Student: This site poses a mixed chemical problem. The target offers a greasy patch, with Leu7, Tyr8, Ile15, Phe24, Met86 and Pro88, but charged residues sit around it: Lys17, Lys123, Asp125, Glu126 and Glu179. A binder has to cover the grease without leaving those charges badly matched. The target is phosphoribosylaminoimidazole-succinocarboxamide synthase from Hahella chejuensis, and the binder is a nanobody. Residues are numbered sequentially along each chain.
Target sequence: MQKLEELYSGKAKSIFKTDDADLFVMEFRDDTSAFDGVKKAKLSRKGEVNNKFNAFIMSKLAEAGVPVHFVRLLSERESLVKRLQMIPVECVVRNVAAGSLCRRLGVREGMVLTPPTYELFLKNDELHDPMINEHHARAFGWATDAQLEEMKALTFKVNDILKALFDAAGMTLVDYKLEFGLIDGKVTLGDEFSPDGCRIWDKATGEKMDKDRFRQDLGDVIEYYEEVGRRLGVQF
Starting binder sequence: QVQLVESGGALVQPGGSLRLSCAASGFYYIPTYMRWYRQAPGKEREWVAGMLVILGRTSYEDSVKGRFTISRDDARNTVYLQMNSLKPEDTAVYYCNVFAGRNYWGQGTQVTVSS

The predicted pose of the binder on its target:
């Protein structure tokens, strides 16, 4: 397998083609951004940590029957993934109120959400990934009814698996974002799962162990990413 | 890297027809909008026609309705603009635009309608 030209460059990851048309290389970079690019930094070793974290999580999800694009680790900061036709809708589940939900709805951070909430966001760099609902996605053709139903089902299945996994390791899975794509029409989990894309709090202390440490200048960002992984059994 | 390559622009007499093509490749996200714009000399770029890709729903600027048809060939990742009953005011550089998480633009193809 030979890595070819870059297909897509996101805020913290790059996607490269390979000599196999069905496989891409995902490179995890140290680039970190928040507040729609207003706050930026390079955090040493973030790419390596997230790559290995993602490999662990995607493997657990695959074992539980979630279709994932992840194939295997290639290097410290690269993973081999299946080619997906990415659906431009992000799916978010929130078990506890945090982040933009609190500002948008005027609720206090830390409120347990029973039942958990499910939100959708459009991938649109110019509009800064606005919140949408299923009716917007249908009306504007961003995804079909069947795809939206499957994405929702898979997102909640992921919640059941990971919420339990994090809880057993002394952590609360507060919220997270998933992105999906298609392989021969089949909805498949893409992108990544790492502390960059979710909120994770220590159960005993409530300490933030995710990208909120970068957003809020709490320090020790990558150290806490590693601690989350260590508790779950990730080998760095 | 996304590549959009327009072709089919030509000099044609009033009342004539042309078919523009836009070969599109290299998308990571599924394209959701495919559009044609045009820019006449000394004027701002204006929207001409568009398609919601997954649903196949099309729309047109009022001055081209009934004369222009946007279509797509999924197998070739190609967007077309069939232009019939061409008028001198249709003279412009025509640009392909595709939205797939980001806006992508082609370099344009010149359409000139004159006797």
């Amino acid at each position: 397998m030979q890595k070819l030209e870059e297909l897509y460059s996101g805020k913290a990851k790059s996607i490269f083609k390979t000599d196999d048309a069905d496989l891409f290389v995902m490179e995890f970079r140290d680039d970190t951004s928040a507040f729609d690019g207003v706050k930026k930094a390079k955090l040493s070793r973030k790419g390596e940590v997230n790559n290995k974290f993602n490999a662990f999580i995607m493997s657990k999800l695959a074992e539980a029957g979630v279709p994932v694009h992840f194939v295997r680790l290639l290097s410290e900061r690269e993973s081999l993934v299946k080619r997906l036709q990415m659906i431009p809708v992000e799916c978010v589940v929130r078990n506890v109120a945090a982040g933009s939900l609190c500002r948008r709805l005027g609720v206090r951070e830390g409120m347990v959400l029973t039942p958990p909430t499910y939100e959708l966001f459009l991938k649109n760099d110019e509009l800064h990934d606005p919140m949408i609902n299923e009716h917007h996605a249908r009306a504007f053709g961003w995804a079909t009814d069947a795809q939206l139903e499957e994405m929702k089902a898979l997102t909640f299945k992921v919640n059941d698996i990971l919420k339990a996994l994090f809880d057993a390791a002394g952590m609360t899975l507060v919220d997270y974002k998933l992105e999906f794509g298609l392989i021969d029409g089949k909805v498949t989990l893409g992108d990544e799962f790492s502390p960059d894309g979710c909120r994770i709090w220590d159960k005993a202390t409530g300490e933030k162990m995710d990208k909120d440490r970068f957003r809020q200048d709490l320090g020790d960002v990558i150290e806490y990413y590693e601690e989350v992984g260590r508790r779950l059994g990730v080998q760095f | 890297q996304v590549q959009l390559v327009e072709s089919g622009g030509a000099l044609v007499q009033p009342g004539g027809s042309l078919r523009l093509s836009c070969a599109a490749s290299g998308f990571y996200y599924i394209p959701t909008y495919m559009r044609w714009y045009r820019q006449a000399p000394g004027k701002e770029r204006e929207w001409v026609a568009g398609m919601l890709v997954i649903l196949g729903r099309t729309s047109y600027e009022d001055s081209v309705k009934g004369r222009f048809t946007i279509s797509r060939d999924d197998a070739r990742n190609t967007v077309y603009l069939q232009m019939n009953s061409l008028k001198p005011e249709d003279t412009a550089v025509y640009y392909c635009n595709v939205f797939a998480g980001r806006n992508y633009w082609g370099q344009g193809t010149q359409v000139t309608v004159s006797s």

Tutor: Keep one caution in mind: the structures are modelled, and each effect comes from comparing a structure prediction model's scores for the interface, not from measurement. The starting binder is our first parent. An edit joins the parent only if the mutant is predicted to bind better.

Student: Start with Y29I. Tyr29, in CDR1, lies against the target's Tyr8, Met86, Pro88 and Lys123 and hydrogen-bonds to Glu179. Tell me what Y29I does to affinity for the target.

Tutor: Lowers it, by a large predicted margin, so the parent stays. Ile29 can't be placed with confidence. Isoleucine is greasy but has neither an aromatic ring nor a polar group to offer Glu179, which probably explains the loss.

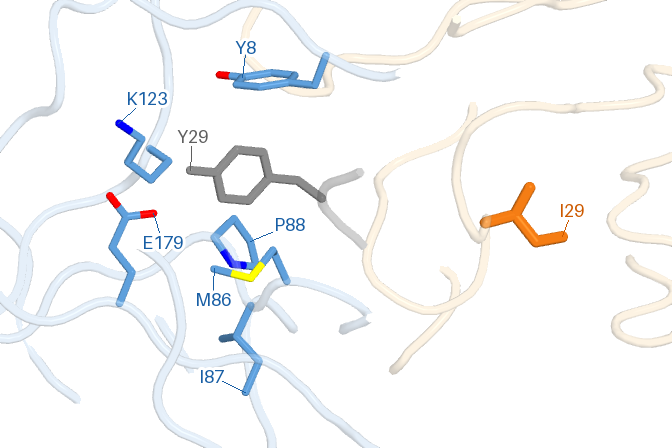
Y29I laid onto the parent's pose, with the old side chain in gray, the new one in orange and target residues Tyr8, Met86, Pro88, Lys123 and Glu179 in blue. In every panel, a dashed line is a polar contact in that particular model; only those that persist from model to model count as bonds in the text.

Student: Now Y29S/L55M. Tyr29 has the contacts just described, and Leu55, in CDR2, rests on the target's Gly141. Does this weaken or strengthen the binder's grip on the target?

Tutor: Weakens it, and the predicted drop is again large. Neither new residue has a trustworthy position. Serine is much smaller than tyrosine and likely leaves the patch uncovered, but with two edits together the blame can't be divided.

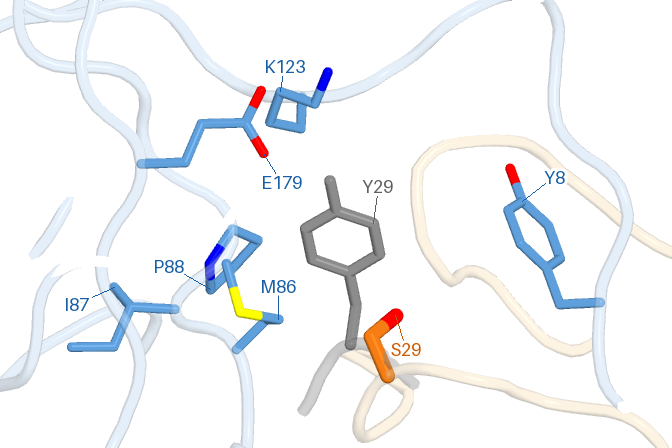
The Y29S edit beside target residues Tyr8, Met86, Pro88, Lys123 and Glu179.

Student: Next, Y28S/Y29I. Tyr28 covers the target's Leu7, Tyr8, Ile15, Phe24 and Met86, and its backbone hydrogen-bonds with the backbone of Met86. Tyr29 is as before. What does the pair do to the binder's affinity for the target?

Tutor: Lowers it, with another large predicted loss. Neither Ser28 nor Ile29 is placed reliably. Y29I alone is already predicted to be very damaging, so this mutant can't show what Y28S costs. Losing a second aromatic ring over a greasy patch is unlikely to help, though.

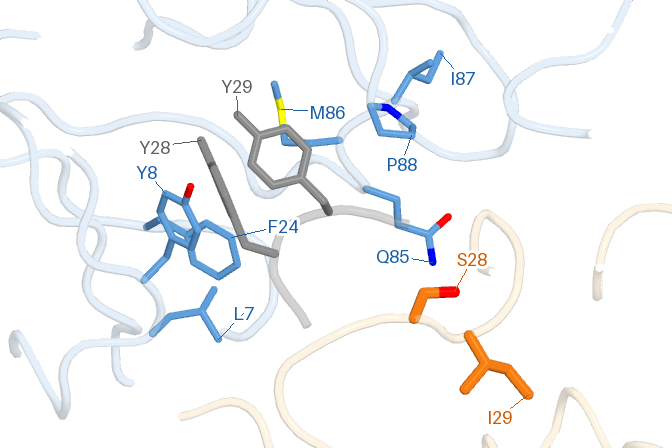
Y28S/Y29I laid onto the parent's pose, near target residues Leu7, Tyr8, Phe24 and Met86.

Student: Take G26S, at the start of CDR1. Gly26 has only a faint contact with the target's Leu7. Would the binder bind better or worse after G26S?

Tutor: Better, by a plain predicted margin, so Ser26 joins the parent. Ser26 lightly touches both Leu7 and Lys17. Elsewhere, the binder's Arg102 gains a hydrogen bond to Tyr8, while Ile30 loses Leu182, Thr32 loses Pro88 and Tyr33 loses its hydrogen bond to Trp142. A small polar group near a lysine is a sensible fit, but the contacts don't fully account for the gain.

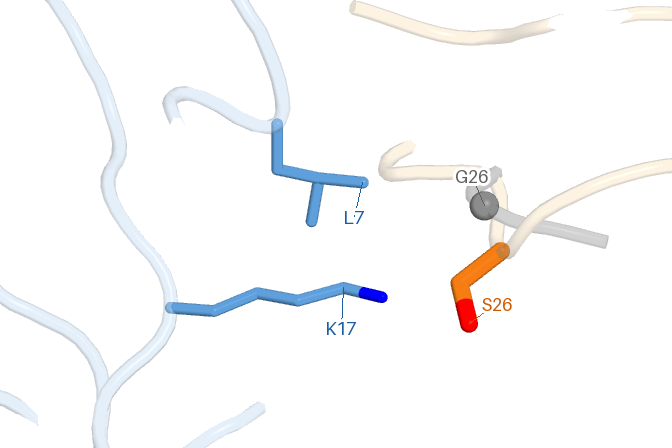
The G26S edit near target residues Leu7 and Lys17.

Student: Back to position 29, with Y29R. Tyr29 still touches Tyr8, Met86, Pro88 and Lys123 and hydrogen-bonds to Glu179. How should this mutant be ranked against the parent in binding the target?

Tutor: Below it, by a plain predicted margin. Arg29 forms a salt bridge with Glu179 and keeps Met86 and Lys123, but loses Tyr8 and Pro88. Tyr28 also loses Phe24. The likely trouble is that arginine's positive charge sits close to that of Lys123.

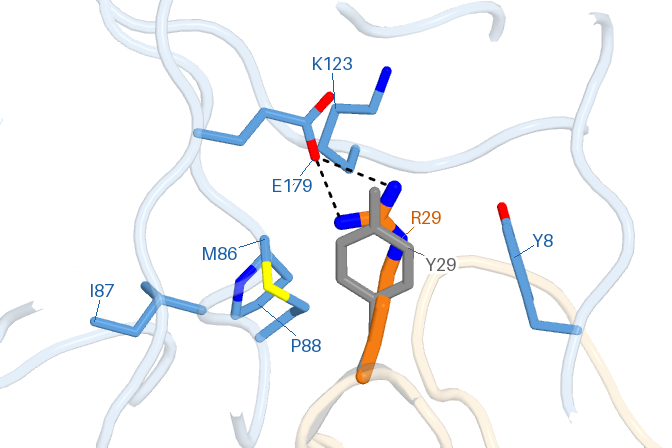
The Y29R edit among target residues Tyr8, Met86, Pro88, Lys123 and Glu179.

Student: Then Y29F, which removes only the hydroxyl from that same tyrosine. Tell me what it does to affinity for the target.

Tutor: Lowers it, plainly, in the prediction. Phe29 keeps all the packing of Tyr29 and adds Ile87, yet the hydrogen bond to Glu179 is gone. That bond is the likely reason: the ring alone doesn't seem to be enough here.

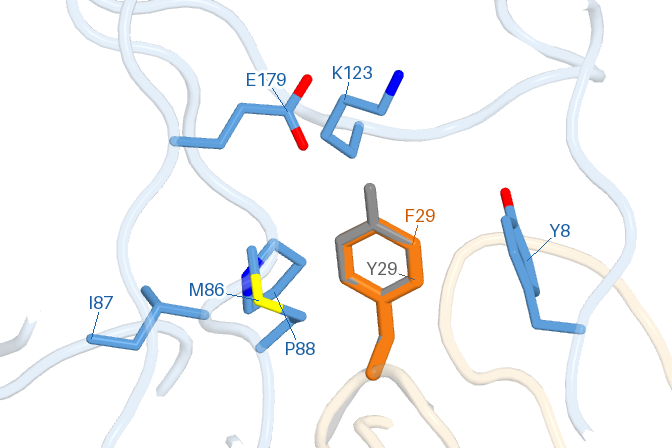
The Y29F edit beside target residues Tyr8, Met86, Ile87, Pro88, Lys123 and Glu179.

Student: On to CDR3 and N103D. Asn103 hydrogen-bonds to the target's Glu126. Does the edit weaken or strengthen the grip?

Tutor: Weakens it, by a plain predicted margin. Asp103 brings a negative charge close to the negative Glu126, and the hydrogen bond is lost. Repulsion is the natural inference. Ile30 regains Leu182, but that doesn't make up for it.

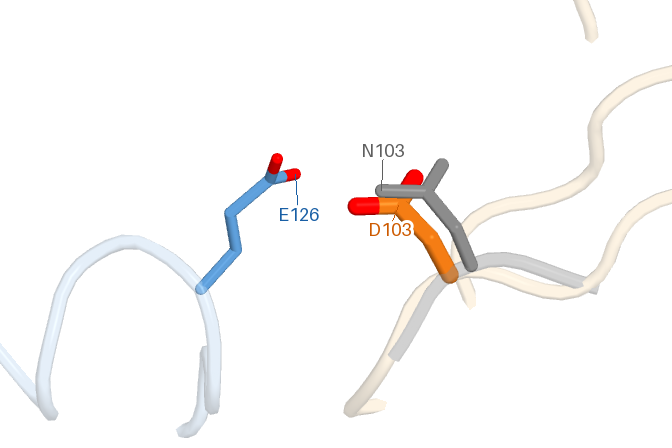
The N103D edit facing target residue Glu126.

Student: Consider Y29R/L55T. Tyr29 has its usual contacts, and Leu55 rests on Gly141. What does the pair do to the binder's affinity for the target?

Tutor: Lowers it, and the predicted loss is large. Arg29 again pairs with Glu179 while crowding Lys123, and Thr55 holds no lasting contact with the target. Y29R alone is predicted to cost less than this, so L55T may add to the damage, perhaps because threonine is smaller and less greasy than leucine.

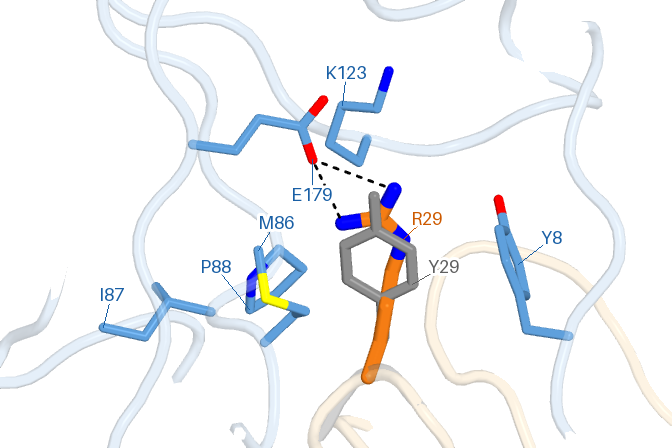
The Y29R edit from the Y29R/L55T mutant, with target residues Met86, Lys123 and Glu179.

Student: Now Y104R, near the end of CDR3. Tyr104 makes only slight contact with the target's Tyr8. Would the binder bind better or worse?

Tutor: Worse, by a large predicted margin. Arg104 has no dependable position. So slight a contact can't explain so large a loss, and the cause stays open.

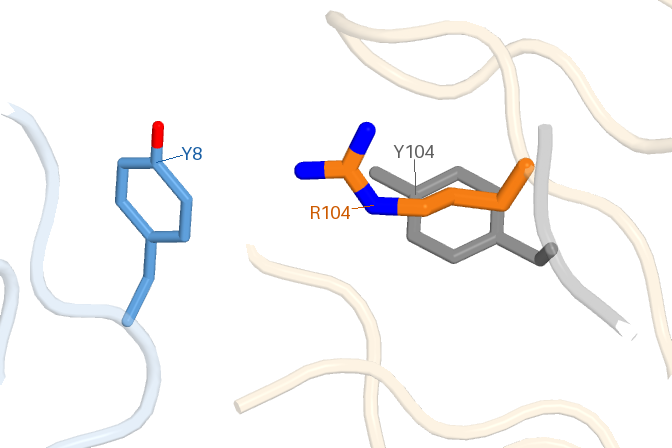
The Y104R edit near target residue Tyr8.

Student: Try Y33F in CDR1. In the current parent, Tyr33 only grazes the target's Phe140 and Trp142. How does this mutant rank against the parent?

Tutor: Below it, plainly, in the prediction. That is surprising, because Phe33 settles fully against Phe140, and Tyr29 gains Ile87, Ile30 gains Leu182 and Leu52 gains Phe140. The contacts don't explain the loss. They do warn against ranking mutants by counting contacts.

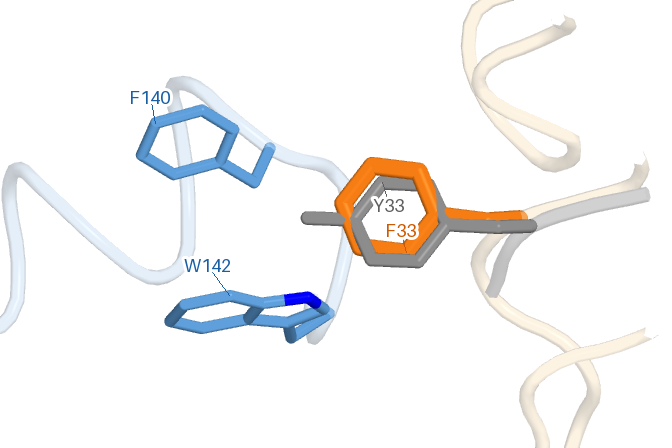
The Y33F edit beside target residues Phe140 and Trp142.

Student: Next is I54Q/G101Y. Ile54, in CDR2, touches Gly141 and Trp142. Gly101, in CDR3, makes a backbone-to-backbone hydrogen bond with Asp125. Tell me what the pair does to affinity for the target.

Tutor: Raises it, by a plain predicted margin, so both edits join the parent. Gln54 keeps Gly141 but gives up Trp142. Tyr101 keeps the backbone bond and adds packing on Tyr8, Lys123, Asn124 and Asp125. Leu52 gains Phe140, and Arg102 loses its hydrogen bond to Tyr8. The new ring's broad contact is a likely contributor, but the edits came together, so neither can claim the gain.

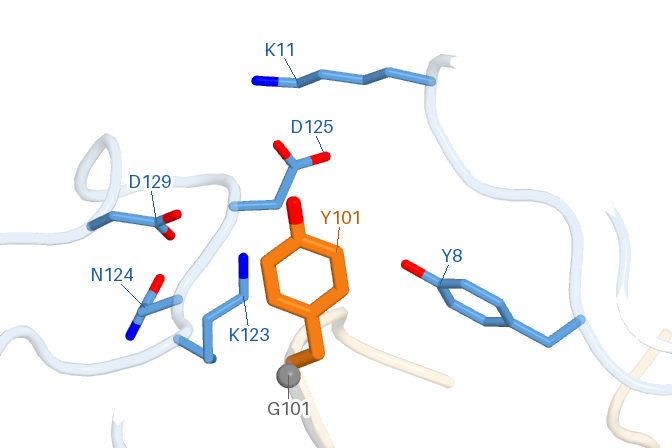
The G101Y edit among target residues Tyr8, Lys123, Asn124 and Asp125.

Student: L55T now comes alone. Leu55 currently packs against Phe140 and Gly141. Does the edit weaken or strengthen the grip?

Tutor: Weakens it, by a plain predicted margin. Thr55 keeps only a slight touch on Gly141 and loses Phe140. The shorter, more polar side chain probably covers this spot less well.

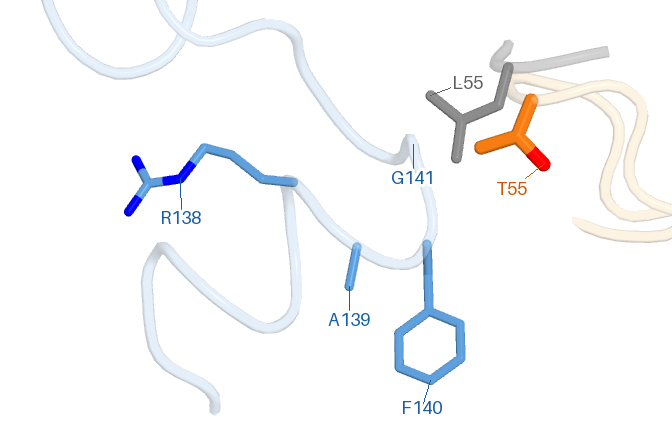
The L55T edit near target residues Phe140 and Gly141.

Student: What about Y101F? Tyr101 packs on Tyr8, Lys123, Asn124 and Asp125, and its backbone bonds to that of Asp125. What does the edit do to the binder's affinity for the target?

Tutor: Nothing meaningful; predicted affinity holds steady, and the parent keeps Tyr101. Phe101 makes the same contacts, so the hydroxyl appears dispensable here, unlike the one at position 29.

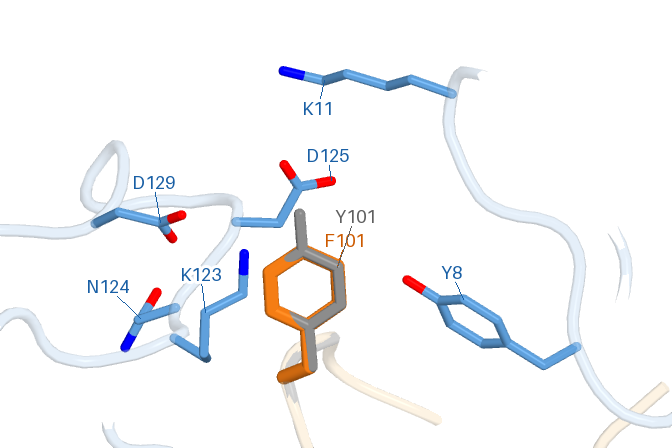
The Y101F edit beside target residues Tyr8, Lys123, Asn124 and Asp125.

Student: Position 29 once more, with Y29P. Tyr29 keeps its packing and its bond to Glu179. Would the binder bind better or worse?

Tutor: Worse, by a large predicted margin. Pro29 isn't placed with any confidence. Proline has no aromatic ring and no polar side-chain group, so it likely can't replace either half of tyrosine's role.

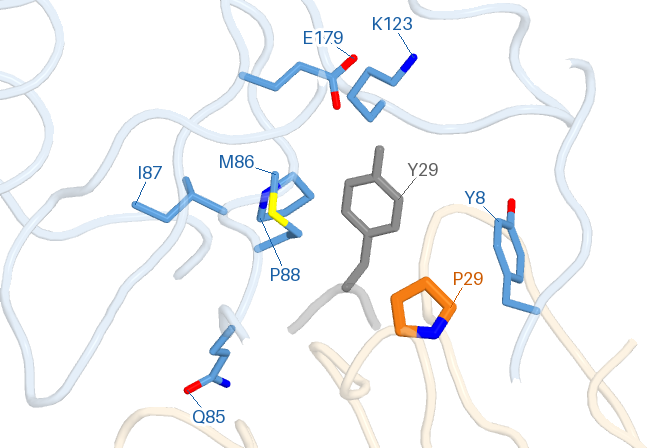
The Y29P edit near target residues Tyr8, Met86, Pro88, Lys123 and Glu179.

Student: Then P31T/T32F, also in CDR1. Pro31 has no stable contact with the target, and Thr32 touches Pro88 and Trp142. How should the mutant be ranked against the parent?

Tutor: Below it, by a large predicted margin. Thr31 still contacts nothing steadily, while Phe32 keeps Pro88 and Trp142 and adds Leu122. Leu52 loses Phe140 and Tyr101 loses Asn124. Those modest losses hardly explain the size of the drop, and the two edits can't be separated.

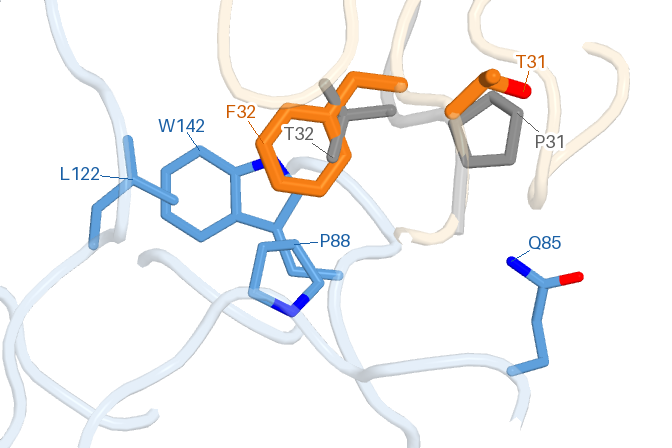
The P31T/T32F edits with target residues Pro88, Leu122 and Trp142.

Student: Now Y33E. Tyr33 still only grazes Phe140 and Trp142. Tell me what this edit does to affinity for the target.

Tutor: Raises it, by a plain predicted margin, so Glu33 joins the parent. Yet Glu33 has no lasting contact with the target. Leu52 also loses Phe140, Tyr101 loses Asn124, and Arg102 loses a hydrogen bond to the backbone of Ser9. The contacts don't explain this gain.

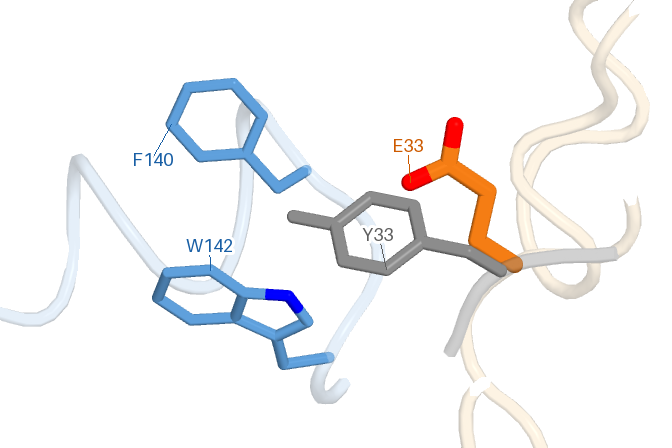
The Y33E edit near target residues Phe140 and Trp142.

Student: And N103Q? Asn103 hydrogen-bonds to Glu126. Does the edit weaken or strengthen the grip?

Tutor: Neither; the predicted grip is essentially unchanged, and Asn103 stays. Gln103 keeps the hydrogen bond and also packs on Glu126. Both side chains are neutral and polar, which likely matters more here than the extra length.

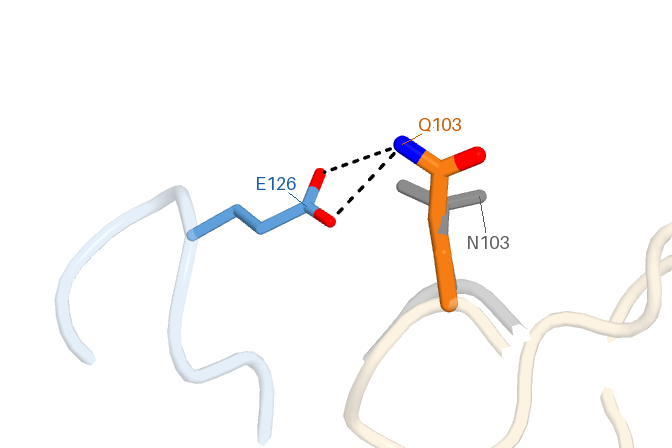
The N103Q edit facing target residue Glu126.

Student: So which design stands as the overall best?

Tutor: The parent carrying G26S, Y33E, I54Q and G101Y, predicted to bind far better than the starting binder.
Final binder sequence: QVQLVESGGALVQPGGSLRLSCAASSFYYIPTEMRWYRQAPGKEREWVAGMLVQLGRTSYEDSVKGRFTISRDDARNTVYLQMNSLKPEDTAVYYCNVFAYRNYWGQGTQVTVSS

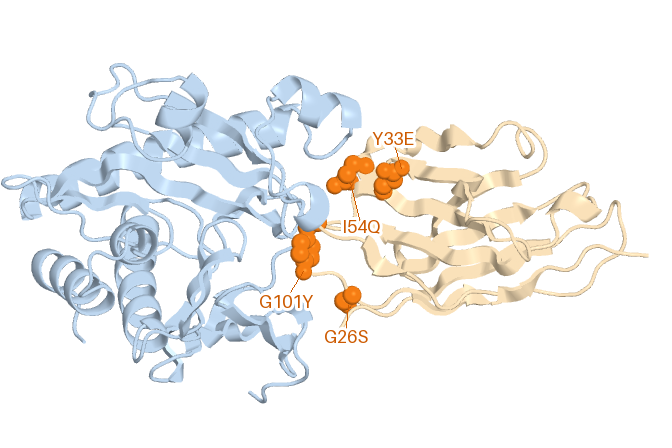
The whole final complex, with the target in pale blue, the binder in pale orange and the side chains that differ from the start as orange spheres.

Student: What does this target want from a binder, then?

Tutor: The predictions favor a tyrosine at 29 above all. It needs both the aromatic ring and the hydrogen bond to Glu179: phenylalanine and arginine each cost affinity, and isoleucine and proline cost far more. Tyr28 and Ile30 cover the greasy patch beside it, though Y28S was tried only alongside Y29I and Ile30 was never changed.

In CDR2, keep a greasy leucine at 55 rather than threonine. In CDR3, an aromatic residue at 101 looks suitable, with or without a hydroxyl, though its arrival can't be separated from I54Q. At 103, use a neutral polar side chain facing Glu126, and avoid a negative one. Arg102 forms a salt bridge with Asp125 in the final model, but was never tested.

Serine suits position 26, where the final model shows it hydrogen-bonded to Lys17. At 33, glutamate is favored and phenylalanine is not, for reasons the contacts leave unclear. Avoid arginine at 104, and be wary of changing 31 and 32 together.